# An antibody Fv against a bacterial glutaredoxin domain-containing protein

Target sequence: MMKAIRWILGKIILAVDAITAPTPMARSVEAQQKLDEATAKLKLYQYHACPFCVKVRREIRRLNLNIELIDAKEPAAEKRLMENGGKRQVPCLYIINPDNSTTWLYESDAIIIFLQTLAKESV

Starting Fv: VH: QITLKESGPTLVKPTQTLTLTCTVSGFSLTTNAIHWIRQPPGKALEWLGVIFYVGLTVYNAAFMSRLTITKDNSKNQVVLTMNNMDPVDTATYYCARFQEGEYAEAYWGQGTLVTVSS VL: DIQMTQSPSSLSASVGDRVTITCKASQDIYALLAWYQQKPGKAPKLLIYDAILLQTGVPDRFSGSGYGTDFTFTISSLQPEDIATYFCQQQIGARRTFGQGTKLEIK

Predicted structure:
């Protein structure tokens, strides 16, 4: 019963997201290329129908960012998230920092603030 | 077992600075945000602010001029500092962790009543 | 900030009654809404998350519905232990905001 309710909620979330998808920001080709180089260092661990993950993906779309999405339900991804990030929670943004250290950034609000800052600074 | 506990003075005089400590156990401040919320007697809950694991803070605009949230990861402590207390600031103060994901959870401290009076 | 407008502010009902409380967000929060129960002198207890999903250990007489801006919380058959204040919380922004609460009493 709970699984069916989650499945229905997921379908509603995805349908509404598809219908109401935000319009991506426009940039010059040069600005977008610089931003794409920065976002190549990022991977978003997420579930497709999780509302907090949809919240982050909508902001990714609005900011016109190209970020690899990782399905955290896949066993290898779940293992990396738990072992390297420290908890089995999504969304989580995996960041390769300029010094080649790594950060596992949890919390949808913190992720959104990070992405907004990145998009602003890279312009 | 995940726990949060608020500690600090229960009586503060007007104009003084309030300092409350949230001590956490069963989870790490290096991967979790901590929120502060207060509730004046008989009134609604008021969100004060959050500190994210990377040290980023976000405050309620109504309080941001006199509110600071800091943490010490090694001591498992998050500290709320609120300047220039007034009798209207009398409330029960809570720290909380709100877990996102497929199975959401909310972990609240028991709360501490802070009375502001002369 | 996202304002959460909750109604009614207080409610008196009999054991066995169906109780309904509503919460309206000032802007679209999708399904990112929680319902809490708070008894006097206690911290809030999470009942419902993602607008409709029951927290573990919460009786199934509690339910939630809604999406976007309009949300409803229902107790299908009120029990004596359900005397409390109930409130919603939006979870879409870091700046969590709460409904003002509904004080539920038994007639």
């Amino acid at each position: 019963m709970m699984k069916a309710i989650r499945w229905i909620l997921g379908k509603i979330i995805l349908a509404v997201d598809a219908i109401t998808a935000p319009t991506p920001m426009a940039r010059s080709v040069e600005a977008q290329q610089k931003l794409d180089e920065a976002t190549a260092k990022l991977k978003l661990y997420q579930y497709h129908a999780c509302p907090f993950c949809v919240k982050v993906r909508r902001e990714i779309r609005r900011l016109n960012l190209n970020i690899e999405l990782i399905d955290a339900k896949e066993p290898a991804a779940e293992k990396r998230l738990m072992e390297n990030g420290g908890k089995r929670q999504v969304p989580c943004l995996y960041i390769i920092n300029p010094d080649n250290s790594t950060t596992w950034l949890y919390e949808s609000d913190a992720i959104i603030i990070f992405l907004q800052t990145l998009a602003k600074e890279s312009v | 077992q995940i726990t949060l506990k608020e500690s600090g003075p229960t009586l503060v005089k007007p104009t003084q600075t309030l300092t409350l400590t949230c001590t956490v156990s069963g989870f790490s401040l290096t991967t979790n945000a901590i929120h502060w919320i207060r509730q004046p007697p008989g009134k609604a809950l008021e969100w004060l602010g959050v500190i994210f694991y990377v040290g980023l803070t976000v405050y309620n605009a109504a309080f941001m001029s006199r509110l600071t949230i800091t943490k010490d990861n090694s001591k498992n402590q998050v500290v709320l500092t609120m300047n220039n207390m007034d009798p209207v600031d009398t409330a029960t103060y809570y720290c909380a962790r709100f877990q996102e994901g497929e199975y959401a959870e909310a972990y609240w401290g028991q709360g501490t009543l802070v009375t502001v009076s002369s | 900030d996202i304002q959460m407008t909750q109604s009614p502010s207080s409610l008196s009902a009999s054991v066995g009654d169906r109780v309904t409380i509503t919460c309206k967000a000032s802007q679209d929060i999708y399904a990112l809404l929680a319902w809490y129960q708070q008894k006097p002198g206690k911290a809030p207890k999470l009942l419902i998350y993602d607008a409709i999903l029951l927290q573990t250990g919460v009786p199934d007489r509690f339910s939630g519905s809604g999406y976007g801006t309009d949300f409803t919380f229902t107790i299908s058959s009120l029990q004596p232990e359900d005397i409390a204040t109930y409130f919603c919380q939006q979870q879409i922004g870091a700046r969590r905001t709460f409904g003002q609460g509904t004080k539920l009493e038994i007639k």

The site on the glutaredoxin domain-containing protein includes its N-terminal helix, the helix bearing P51, F52 and K55, the loop around K87, and a strand running through W104 to Y106 toward the helix that begins at S108. Binder residues are labelled heavy or light, and numbering is sequential along each chain. All structures and binding outcomes are computed estimates that no experiment has tested. Each variant is made from, and compared with, the best design so far, called the incumbent.

## Contacts with the target's helices

The first variant carries light I92E in CDR-L3, where isoleucine rests against target K55 and hydrogen-bonds to it through the backbone. By the model it is more likely to bind, and it becomes the incumbent. Glutamate keeps the backbone bond and gives up the packing. A negative charge near the lysine may help, although no salt bridge appears.

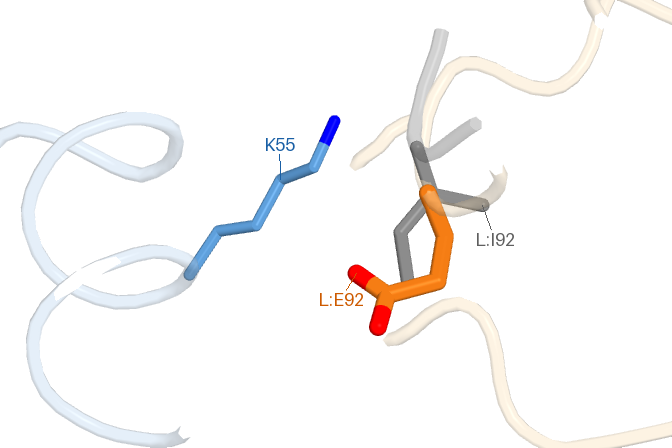
Light I92E beside target K55, with the old side chain gray, the new one orange and the target blue. Dashes in these pictures mark polar contacts in a single prediction; the text follows the consensus of the predictions, so the two can differ.

Heavy Y103E/light L53I changes a tyrosine lying against target R6 and a leucine touching R6 and L9. Predicted binding is about the same, so the incumbent stays. Isoleucine preserves the leucine's contacts, while glutamate leaves R6 and only grazes target R88.

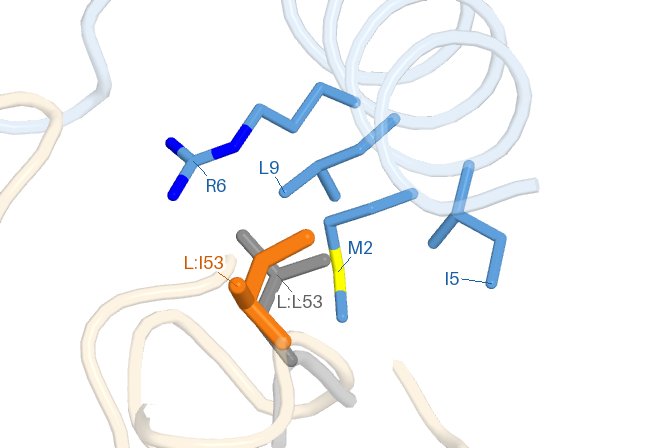
Light L53I with target M2, I5, R6 and L9.

Heavy F52S removes a CDR-H2 ring that covers target E107, D109 and A110. The model finds this variant far less likely to bind, and it is dropped. No reliable pose emerges, so its contacts cannot be described. Serine is presumably too small to replace the ring's broad packing surface.

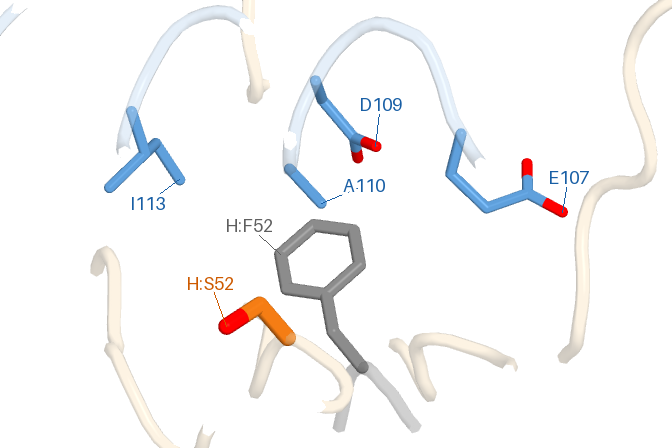
Heavy F52S with target E107, D109, A110 and I113.

Light L32F enlarges a CDR-L1 leucine seated against target P51, F52 and K55. Binding becomes less likely in the model, and leucine is retained. Phenylalanine reaches the same residues, but heavy E102 loses its salt bridge to target K73, heavy A33 leaves target E107, and light D50 leaves target P51. Light L53 does gain target I5, a pattern suggesting that the extra bulk shifts the whole fit.

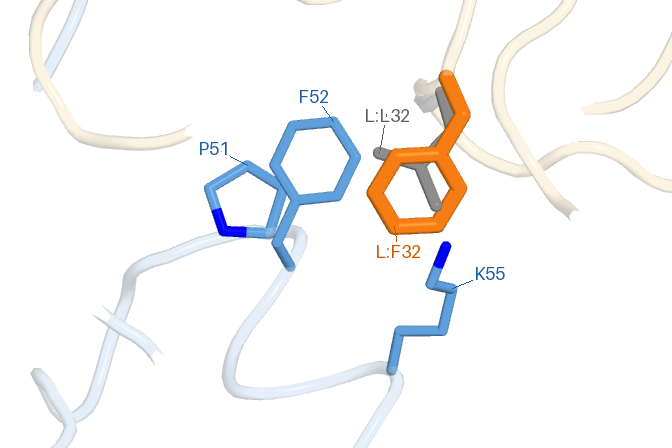
Light L32F with target P51, F52 and K55.

Heavy A104P/light Q91L alters both CDR3 loops. The alanine has no consistent target contact, whereas the glutamine touches target F52 and makes a backbone hydrogen bond to K55. This pair is predicted to be more likely to bind, and both edits are carried forward. Leucine keeps the glutamine's contacts, and proline now also meets target F52. A more hydrophobic setting for that ring, or a stiffer CDR-H3, could explain the gain, but neither edit can be credited alone.

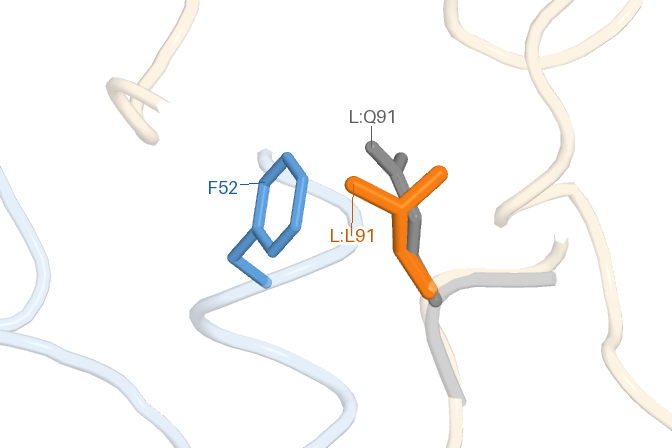
Light Q91L with target F52.

## The heavy chain at the strand and adjoining helix

Heavy V54W replaces a CDR-H2 valine that touches target L105. The modelled likelihood of binding hardly moves, and valine stays. Tryptophan also contacts L105, while contacts around target E107 rearrange, including a new hydrogen bond from the backbone of heavy A33. There seems to be room for bulk here, but little reward.

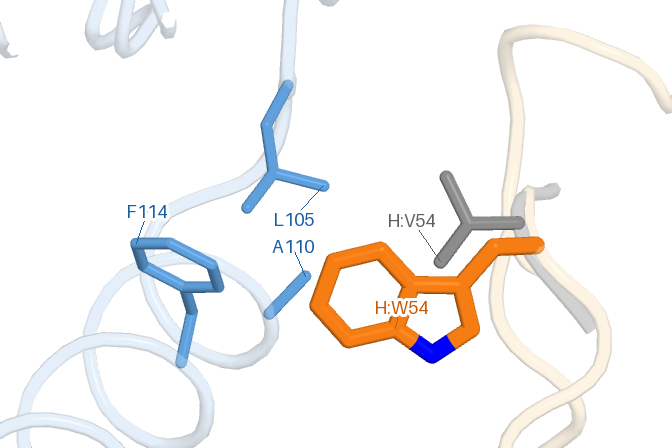
Heavy V54W with target L105, A110 and F114.

Heavy E100Y changes a CDR-H3 glutamate that nestles against target F52, E107 and S108 and hydrogen-bonds to the side chain and backbone of S108. It also lies near the like charges of target E107 and D109. The variant is far less likely to bind, by the model, and is set aside. Tyrosine retains only the F52 contact. The backbone bond between heavy G101 and target V90 disappears, as do the contacts of heavy E102 and Y103 with target R6. The ring probably displaces the loop as well as removing its polar anchor.

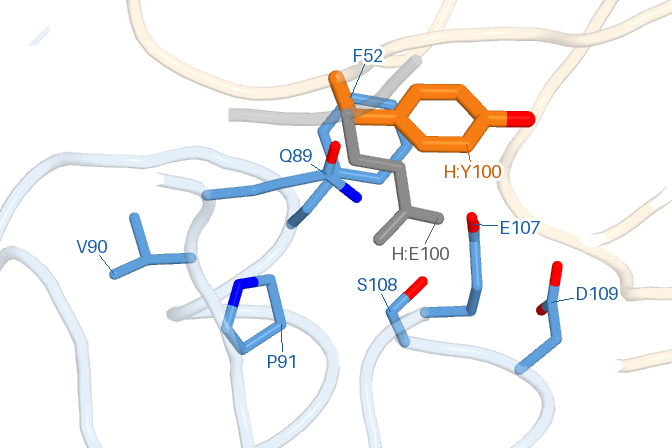
Heavy E100Y with target F52, V90, E107, S108 and D109.

Heavy E100Q/light E92Y exchanges that same glutamate for its amide and replaces the light residue whose backbone bonds to target K55. The model rates the combination less likely to bind, leaving the incumbent in place. Glutamine keeps the S108 hydrogen bonds and adds one to target E107, though it no longer packs against S108. Tyrosine keeps the backbone bond and leans on K55. These contacts do not readily explain the decline, which could stem from either edit.

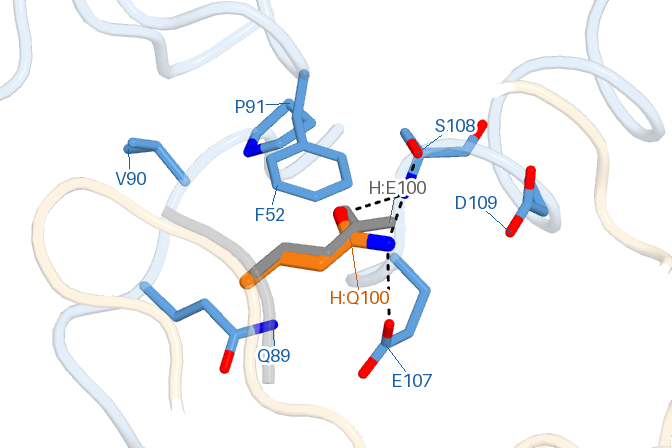
Heavy E100Q with target F52, E107, S108 and D109.

Heavy Y53N shortens a CDR-H2 residue that, in the incumbent, hydrogen-bonds to the backbone of target W104 and Y106 and lies against L105 and Y106. Binding is more likely according to the model, making this the new incumbent. Asparagine preserves the hydrogen bonds and the Y106 contact but loses L105. Heavy T31 now reaches target G86 and Y106, and heavy N32 settles against target K87. The smaller side chain may let CDR-H1 approach more closely while still satisfying the strand's backbone.

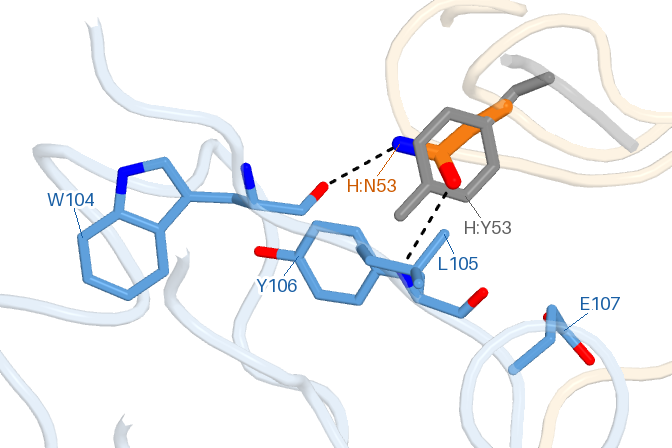
Heavy Y53N with target W104, L105, Y106 and E107.

## The CDR3 loops near target D109, R6 and V90

Light G93Y adds a ring where glycine only brushes target D109. The prediction is essentially unchanged, and the edit is not kept. Tyrosine makes marginal contact with target K55 and D109, while light E92 gains packing with K55 and light L53 with target M2. The ring probably lies too far out to matter.

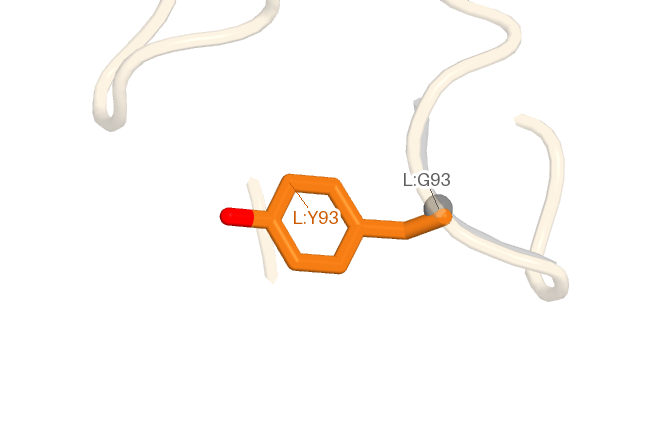
Light G93Y, with no target residue near enough to be drawn.

Light R96T removes an arginine that forms a salt bridge with target D109 but sits near the positive charge of K55. By the model, the variant is about as likely to bind as the incumbent, which stands. Threonine has no persistent target contact, so losing the attraction and relieving the repulsion may roughly cancel.

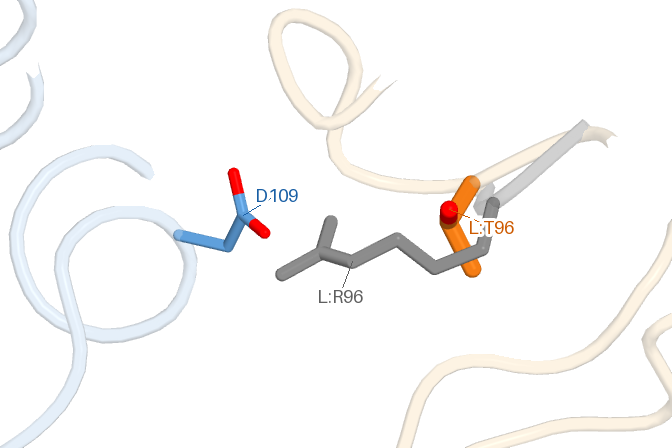
Light R96T with target D109.

Heavy Y103E, now alone, replaces the tyrosine resting on target R6. The model sees no appreciable difference, and tyrosine remains. This time glutamate forms a salt bridge with R6, apparently an even exchange for the aromatic packing.

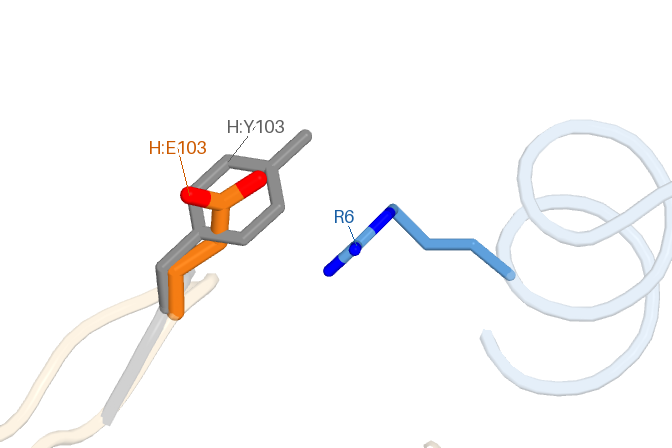
Heavy Y103E with target R6.

Heavy G101D adds a side chain where glycine makes a backbone-to-backbone hydrogen bond with target V90. Computed binding stays about level, so the incumbent holds. Aspartate loses the bond and scarcely reaches V90, suggesting that this bond is dispensable on its own.

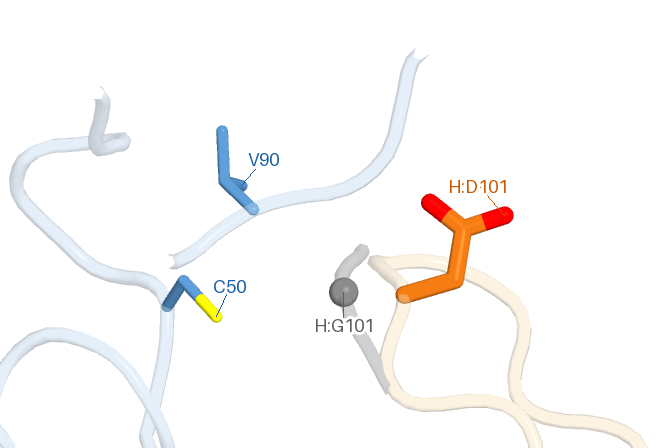
Heavy G101D with target C50 and V90.

## The light chain along the N-terminal helix

Light I52W enlarges a CDR-L2 isoleucine touching target I5 and L9. The variant is neither clearly more nor less likely to bind in the model, and is not adopted. Tryptophan keeps those contacts and extends to target I12, so isoleucine may already supply the useful hydrophobic cover.

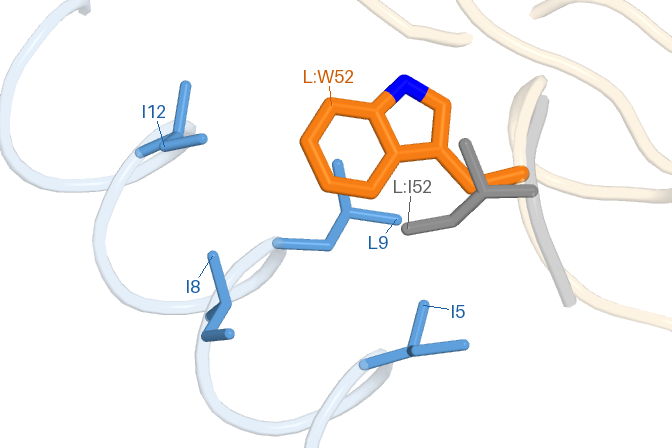
Light I52W with target I5, I8, L9 and I12.

Light Y30W replaces a CDR-L1 tyrosine that lies against target R58 and hydrogen-bonds to it. The predicted chance of binding is much the same, and tyrosine is kept. Tryptophan loses the bond but spans target I13, V16, D17 and R58. Light A31 shifts from target I13 to L9, while light L32 and D50 lose target K55 and P51, respectively. Gains and losses plausibly offset each other.

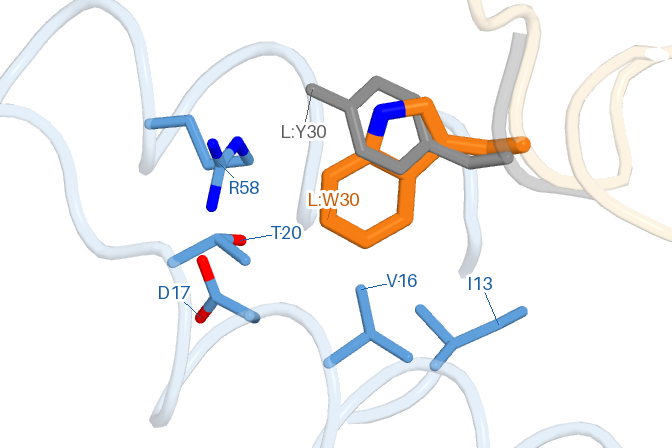
Light Y30W with target I13, V16, D17, T20 and R58.

## The interface as a whole

The best design combines heavy Y53N/A104P with light Q91L/I92E and is, by the model, far more likely to bind than the starting Fv. Its interface is predicted with confidence.

Final Fv: VH: QITLKESGPTLVKPTQTLTLTCTVSGFSLTTNAIHWIRQPPGKALEWLGVIFNVGLTVYNAAFMSRLTITKDNSKNQVVLTMNNMDPVDTATYYCARFQEGEYPEAYWGQGTLVTVSS VL: DIQMTQSPSSLSASVGDRVTITCKASQDIYALLAWYQQKPGKAPKLLIYDAILLQTGVPDRFSGSGYGTDFTFTISSLQPEDIATYFCQQLEGARRTFGQGTKLEIK

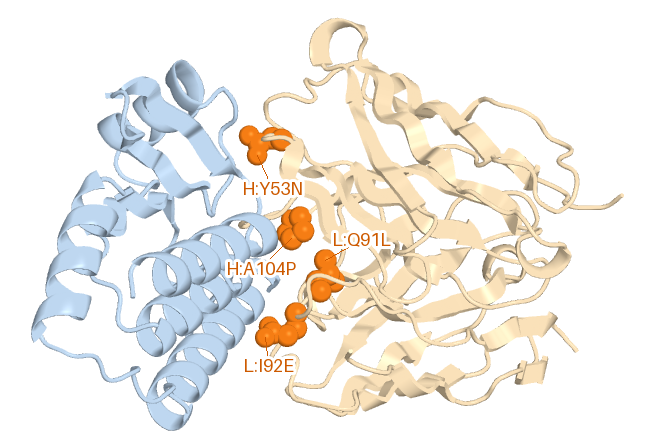
The final complex, with the target pale blue, the binder pale orange and side chains that differ from the start as orange spheres.

The predictions favor an interface anchored around target F52 and E107 to A110, with an aromatic ring at heavy 52 and a glutamate at heavy 100 that hydrogen-bonds to target S108. Near target F52 and K55, they favor leucine at light 32, an acidic residue at light 92, and light L91 together with heavy P104. At the strand, they prefer a compact hydrogen-bonding side chain, asparagine, at heavy 53.

The changes to avoid, by the model, are shrinking heavy 52 to serine, placing an aromatic ring at heavy 100 or light 32, and combining heavy E100Q with light E92Y. Larger aromatics at heavy 54 or light 30, 52 and 93 are tolerated, as are the charge changes tried at heavy 101, heavy 103 and light 96, but none brings a predicted gain.